Edits to a minibinder against a bacterial protein-tyrosine-phosphatase

The target is a bacterial protein-tyrosine-phosphatase, or possibly one domain of it: MLFLCTGNYYRSRFAEAYFRHLASERGLEWDADSSGLRPDPRNLGNLSVHTALECRRLSIAVDARPARVTSASDFRAASHVVAVKESEHRPLMRELFPDWEARVEYWEVHDLDIATPERTLAHLRTEVERLVERLESDGTSTSHP

The starting binder has 82 residues: SEEAKREFLEMAKLMQKAMKDPEFTFKQKLGAMQTAQALAKPVNEDTYKAFEKVRNKAYAGEISTKKQLKDAAFKVVDDFLN

Structure prediction before any mutation:
Amino acid sequence: MLFLCTGNYYRSRFAEAYFRHLASERGLEWDADSSGLRPDPRNLGNLSVHTALECRRLSIAVDARPARVTSASDFRAASHVVAVKESEHRPLMRELFPDWEARVEYWEVHDLDIATPERTLAHLRTEVERLVERLESDGTSTSHP
Amino acid sequence: SEEAKREFLEMAKLMQKAMKDPEFTFKQKLGAMQTAQALAKPVNEDTYKAFEKVRNKAYAGEISTKKQLKDAAFKVVDDFLN
Repeated sequence: MLFLCTGNYYRSRFAEAYFRHLASERGLEWDADSSGLRPDPRNLGNLSVHTALECRRLSIAVDARPARVTSASDFRAASHVVAVKESEHRPLMRELFPDWEARVEYWEVHDLDIATPERTLAHLRTEVERLVERLESDGTSTSHP
Repeated sequence: SEEAKREFLEMAKLMQKAMKDPEFTFKQKLGAMQTAQALAKPVNEDTYKAFEKVRNKAYAGEISTKKQLKDAAFKVVDDFLN
């Protein structure tokens, strides 16, 4: 599972952490990663304080690693890709990765410019939970030897 | 706590530096202010609410220029220090 936002600082980092936590709790054989279509070197630190505080509130682990730039190999390595805001990310996908633009699942999760952290993080929780439920209902049960 | 106050003041300083930097866009300055706002909550509720009011004005378009945002954000920090 690969989550994309623009910066790989805030929204995609929370989606990754929350998805990994829920998938583990439900015994799903899914891992998670995230990257940014155009990371901003002006972001303060490696991880948004909003993501860090929400992960702490939920008692889930989050990696404070630097933002990572999305590469073409990320799409080839991922079984499923989500870009968290279509109106923001589909134009970037068309510009940077046109062969993958139509092959990404898009949500419409707003950034801090038009939504509060509380609303954005609640929306991300809802979308990640729906995704996990979908994978659980479609997913592989125990494998046979 | 004294650690929470220190963390807030360090972030407020970085936010103020961002407000002064012409290379930062309005959106980026607003994001930097909201980072300082989040760290203000365990330190001083009135400071947190003052940042919230500036954010809400920016969302409404009542604060729409880099100068307006900088002046409002600096006032919040100055009021906390005094």

Everything said here about structures and binding comes from computational prediction, not measurement.

What happens when the first round makes K27N in the binder's second helix? The variant ranks far lower than its parent, the starting design. Lys27 forms salt bridges with the target's Asp111 and Asp113, which neutral asparagine cannot do. The variant has no reliable placement, however, so the cause is uncertain.

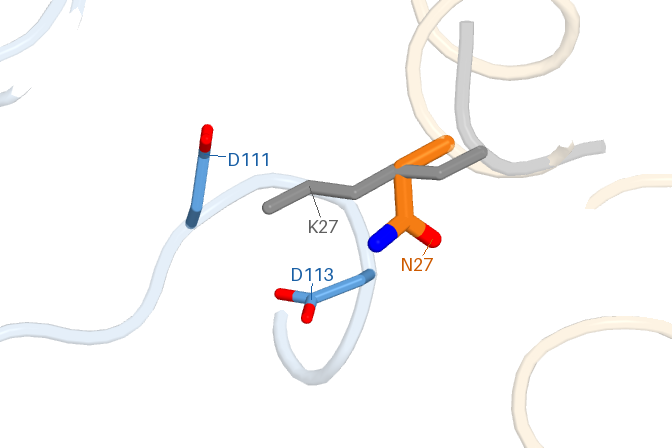
K27N beside target Asp111 and Asp113, with the old side chain gray, the new one orange and target residues blue. The close-ups each come from a single predicted structure, whose polar contacts are dashed; a bond that most other predictions lack is treated as absent in the text.

How do M11G and L14I, in the first helix, fare together? Predicted binding is greatly reduced. In the parent, Met11 and Leu14 both rest against target Leu44. Glycine removes a hydrophobic side chain and may loosen the helix, but neither edit can be blamed alone.

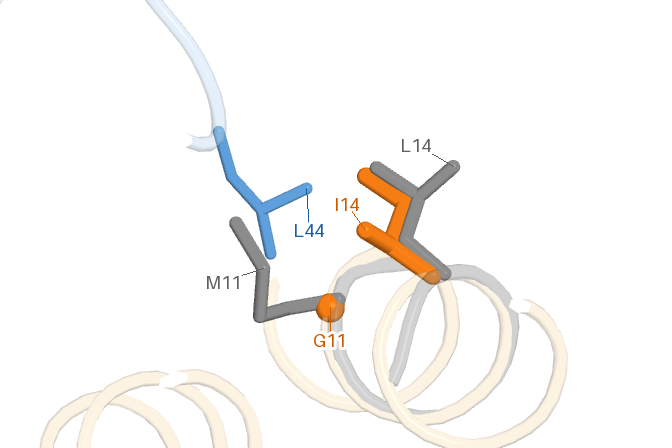
M11G and L14I near target Leu44, overlaid on the parent's pose.

What does Q28W do in the second helix? It is expected to reduce affinity. Binder Gln28 hydrogen-bonds to target Asp40, and a bulky indole may suit that polar loop poorly, though the model settles on no clear arrangement.

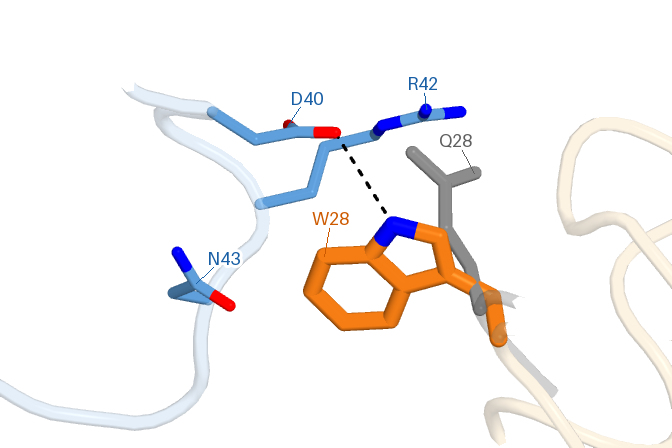
Q28W with target Asp40, Arg42 and Asn43.

And A38M with Y59Q? The pair is predicted to be very damaging. From the binder's third helix, Tyr59 hydrogen-bonds to the backbone of target Leu112 and Ala115 and lies along Asp113, Ile114 and Ala115. Binder Ala38 only grazes target Val49, His50 and Leu53. Losing the ring or crowding that helix could matter, but no dependable complex emerges to say which.

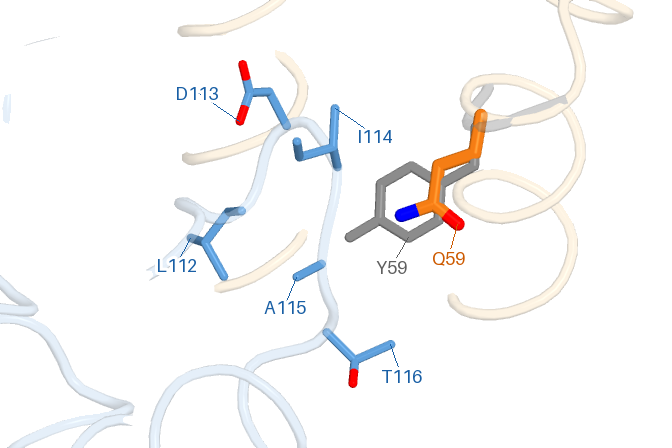
Y59Q overlaid on the parent's pose, along target Leu112 to Thr116.

Where do F24D and A32W leave the design? It ranks far lower, with no trustworthy position on the target. The binder's loop residue Phe24 leans on target Arg42, while Ala32 just reaches target Leu44. Aspartate might pair with arginine, but it gives up the aromatic surface, and tryptophan may not fit alanine's space.

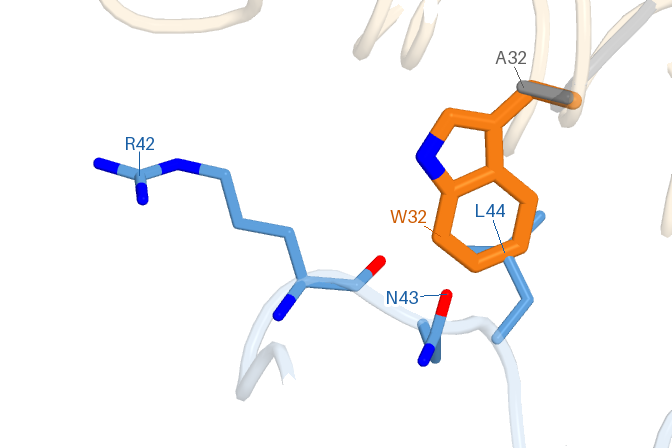
A32W overlaid on the parent's pose, near target Arg42, Asn43 and Leu44.

What comes of adding positive charge with L14K and Q28R? Predicted binding is essentially unchanged, and the starting design remains the parent. Binder Lys14 loses leucine's contact with target Leu44. Arg28 forms a salt bridge with target Asp40 but also approaches the target's like-charged Arg42, so gains and costs may cancel.

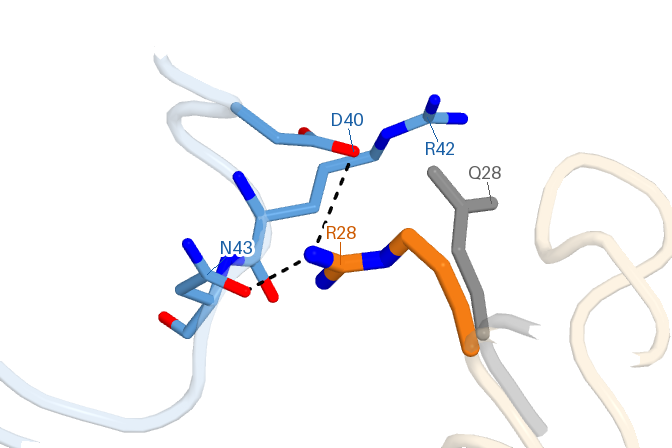
Q28R with target Asp40, Arg42 and Asn43.

How about T35Q, in the second helix? It is expected to enhance affinity greatly, and this variant becomes the parent. Thr35 simply touches target Val49. Gln35 fits against the target's Tyr9, Val49 and His50, hydrogen-bonding to Tyr9 and the Val49 backbone. Its longer reach and amide tip probably explain the gain, which comes even though binder Met11 leaves target Leu44.

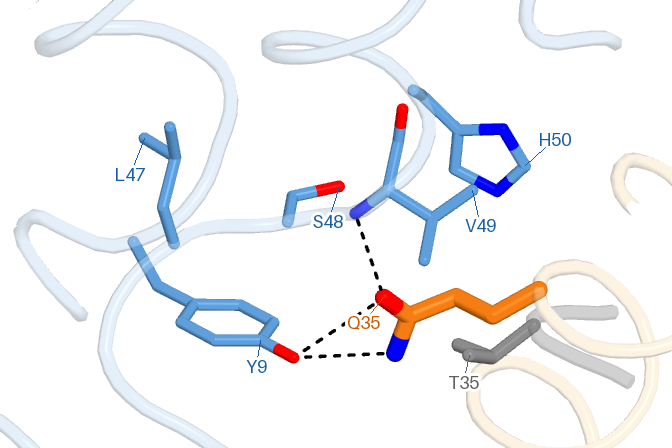
T35Q among target Tyr9, Val49 and His50.

What if two charges are reversed, with E7K and K27E? Predicted binding falls sharply, and the binder cannot be placed with confidence. Glu27 would face the target's acidic Asp111 and Asp113, while Lys7, in the first helix, would lie near target Arg56. Repulsion is plausible at either site.

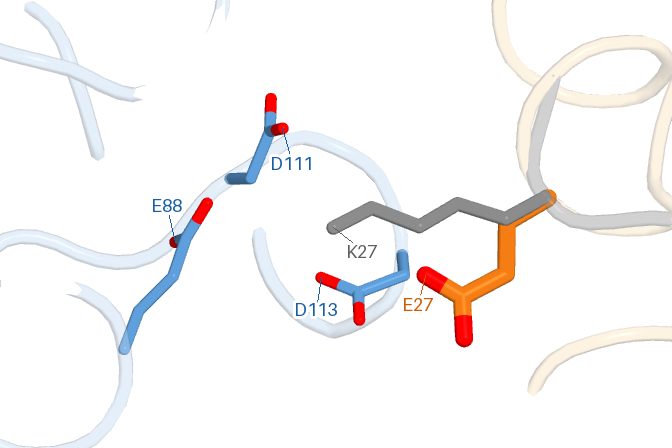
K27E overlaid on the parent's pose, with target Glu88, Asp111 and Asp113.

How does E23R with Q35L compare? It ranks lower. In the binder's loop, Arg23 trades glutamate's salt bridge with target Arg42 for a hydrogen bond from its own backbone. Leu35 contacts target Leu44, Val49 and His50 but lacks glutamine's hydrogen bonds. Either polar loss could be responsible.

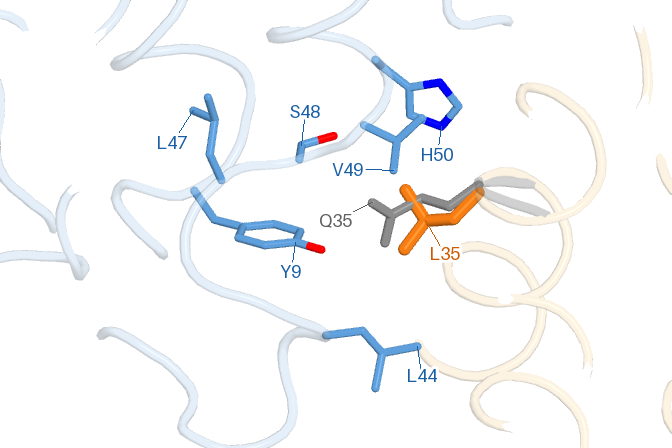
Q35L among target Tyr9, Leu44, Val49 and His50.

What follows from shortening two side chains with K27N and Q35S? The combination is predicted to be highly damaging. Asn27 touches target Asp113 without any salt bridge, and Ser35 keeps only target Val49, apparently too short to reach Tyr9. The binder also shifts, and its Tyr59 slips off target Asp113.

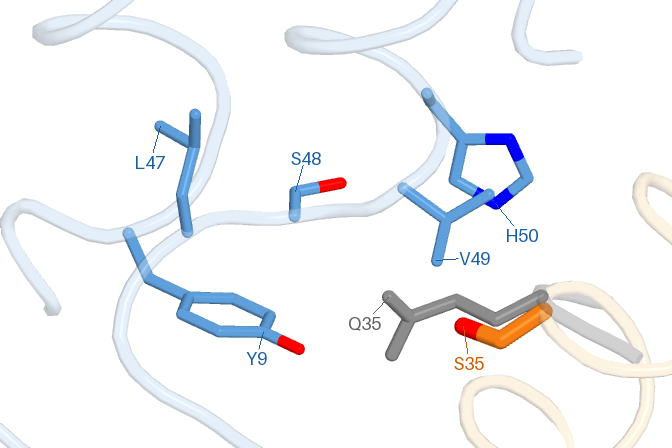
Q35S among target Tyr9, Val49 and His50.

What about A38T and N82Q? Predicted binding is reduced. Thr38 gains a hydrogen bond to target His50, and binder Glu7 pairs with target Arg56, but the binder's Lys27 and Tyr59 lose target Asp111 and Ile114, respectively. Position 82 makes no lasting contact either way, so the likelier cause is Thr38 unsettling the wider fit.

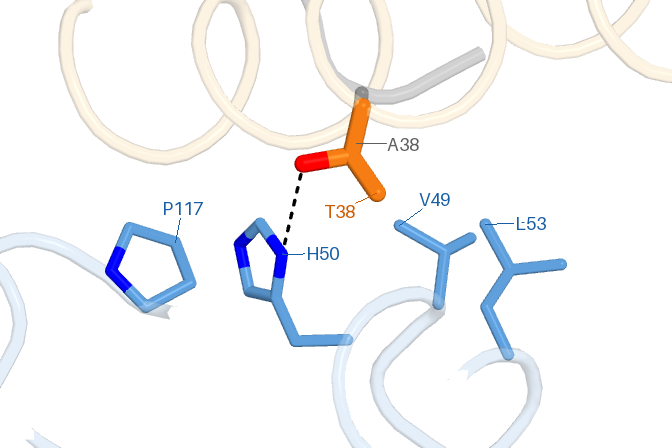
A38T with target Val49, His50, Leu53 and Pro117.

How does the design respond to Q34M and Y59R? The pair is predicted to be advantageous, and both edits pass into the parent. The contacts hardly explain why. Met34, in the second helix, and Arg59 lose their predecessors' hydrogen bonds to the target backbone and only brush target Leu112. Binder Glu7 gains a salt bridge with target Arg56, while Lys27 loses one with target Asp111.

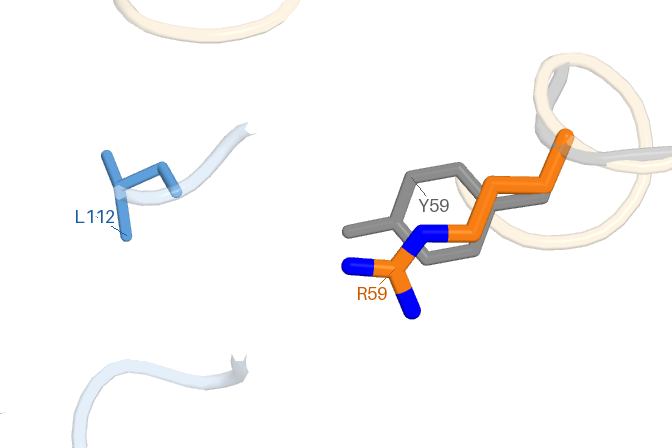
Y59R near target Leu112, with the earlier binder overlaid on the new pose.

What is the effect of A18G with L39V? The variant ranks far lower. In the second helix, Leu39 spans target Val49 and Leu53, whereas valine reaches only Val49. Gly18 gives up a faint contact with target Leu44 and may destabilize the binder's first helix, so both edits could contribute.

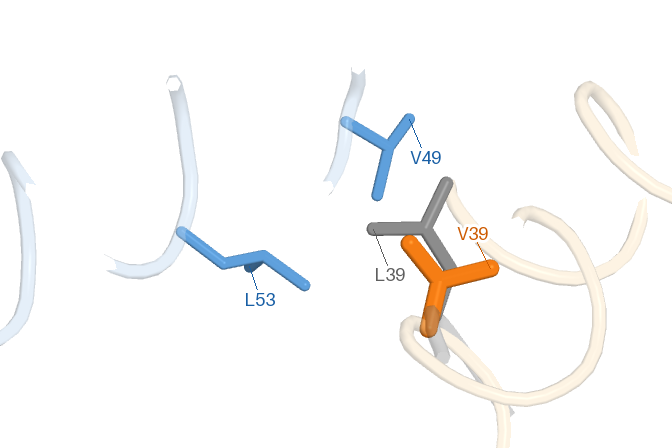
L39V with target Val49 and Leu53.

And if two side chains grow, through Q35W and A38L? Expected affinity drops steeply, and no convincing bound structure appears. Tryptophan cannot reproduce the amide of Gln35, and both larger residues would face target Val49 and His50, where room may be limited.

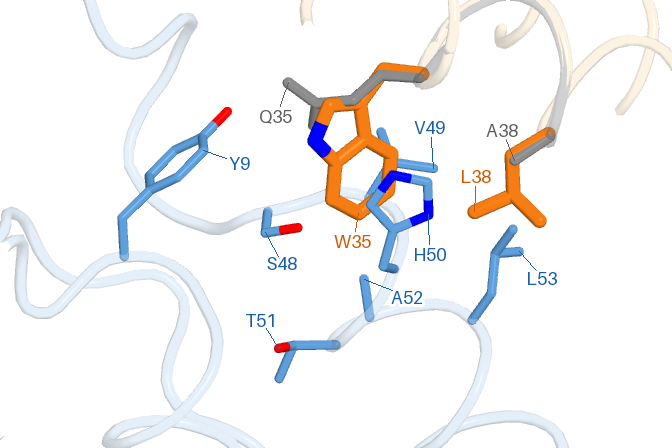
Q35W and A38L overlaid on the parent's pose, near target Tyr9, Val49, His50 and Leu53.

What do K27R and L39F bring? They are predicted to be damaging, although they preserve charge and hydrophobic character. The binder sits differently: position 27 moves from target Asp113 to Leu44, and position 39 from target Val49 and Leu53 to Leu112 and Thr116. Shape seems to matter as well as chemical class.

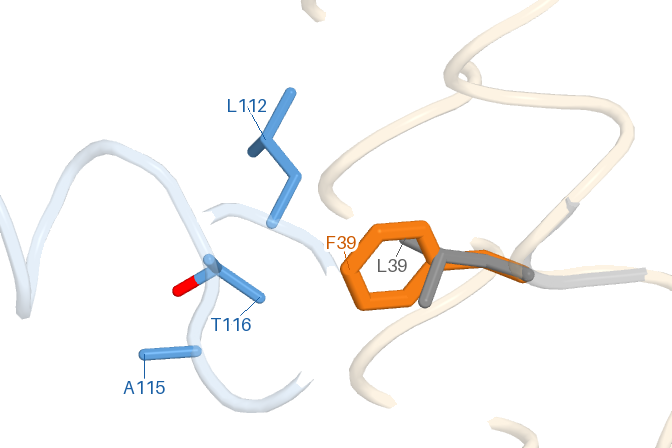
L39F with target Leu112, Ala115 and Thr116, with the earlier binder overlaid on the new pose.

Where does a round with F24Y and R59Y land? Predicted binding is improved, making this the new parent. Tyr24 stays against target Arg42 and adds a hydrogen bond to its backbone. The restored Tyr59 again bonds to the backbone of target Leu112 and Ala115, and binder Lys27 regains target Asp111. Both tyrosines offer exposed loops a ring and a hydroxyl, though their contributions cannot be separated.

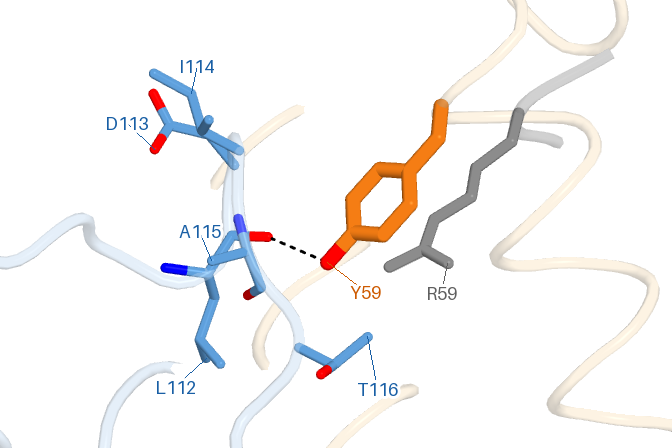
R59Y along target Leu112 to Thr116.

How do L14W and Y48I perform? They are expected to reduce affinity. Trp14 makes fuller contact than leucine, meeting target Asn43 and Leu44, and binder Met11 returns to Leu44. Yet binder Glu23 loses its salt bridge with target Arg42, and Ile48, in the third helix, drops a marginal contact with target Glu118. The added packing apparently does not compensate.

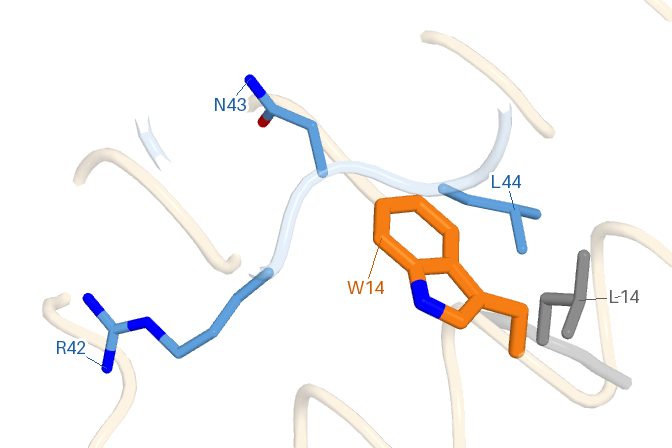
L14W with target Arg42, Asn43 and Leu44.

What does K27T do on its own? It is predicted to be tolerated, ranking about level with the parent, which is retained. Thr27 still touches target Asp113, but the salt bridges to Asp111 and Asp113 vanish, as does binder Tyr59's contact with Asp113. The charge thus seems dispensable in this parent, and the contacts do not explain why asparagine fares so much worse in the starting design.

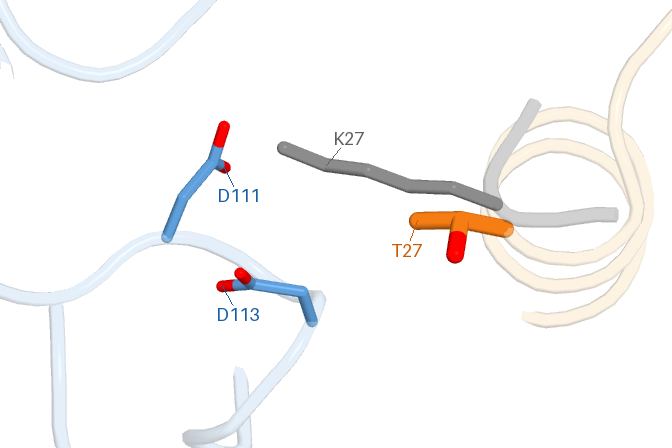
K27T beside target Asp111 and Asp113.

The best design overall carries F24Y, Q34M and T35Q and ranks far higher than the start: SEEAKREFLEMAKLMQKAMKDPEYTFKQKLGAMMQAQALAKPVNEDTYKAFEKVRNKAYAGEISTKKQLKDAAFKVVDDFLN

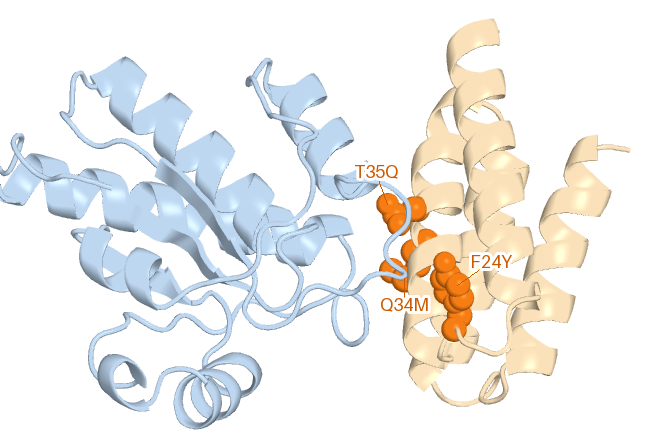
The final complex, with the target pale blue, the binder pale orange and side chains that differ from the start as orange spheres.

So what does this target want from a binder? The predictions most clearly favor glutamine at position 35, hydrogen-bonding to target Tyr9 and the Val49 backbone. Nearby, they favor a small Ala38 and a Leu39 that covers target Val49 and Leu53. Tyrosines at 24 and 59 engage the target's loop backbones, Met34 lies against target Leu112 and Pro117, and Glu7 and Glu23 pair with target Arg56 and Arg42, respectively. Apart from Gln35, these preferences rest on paired edits.

Binder position 28 suits a polar partner for target Asp40. At position 27, lysine complements target Asp111 and Asp113, though threonine serves about as well in the best design. The predictions disfavor Asn27 and Trp28, as well as combinations that put glutamate at 27, glycine in the first helix, or bulky side chains at 32, 35 or 38.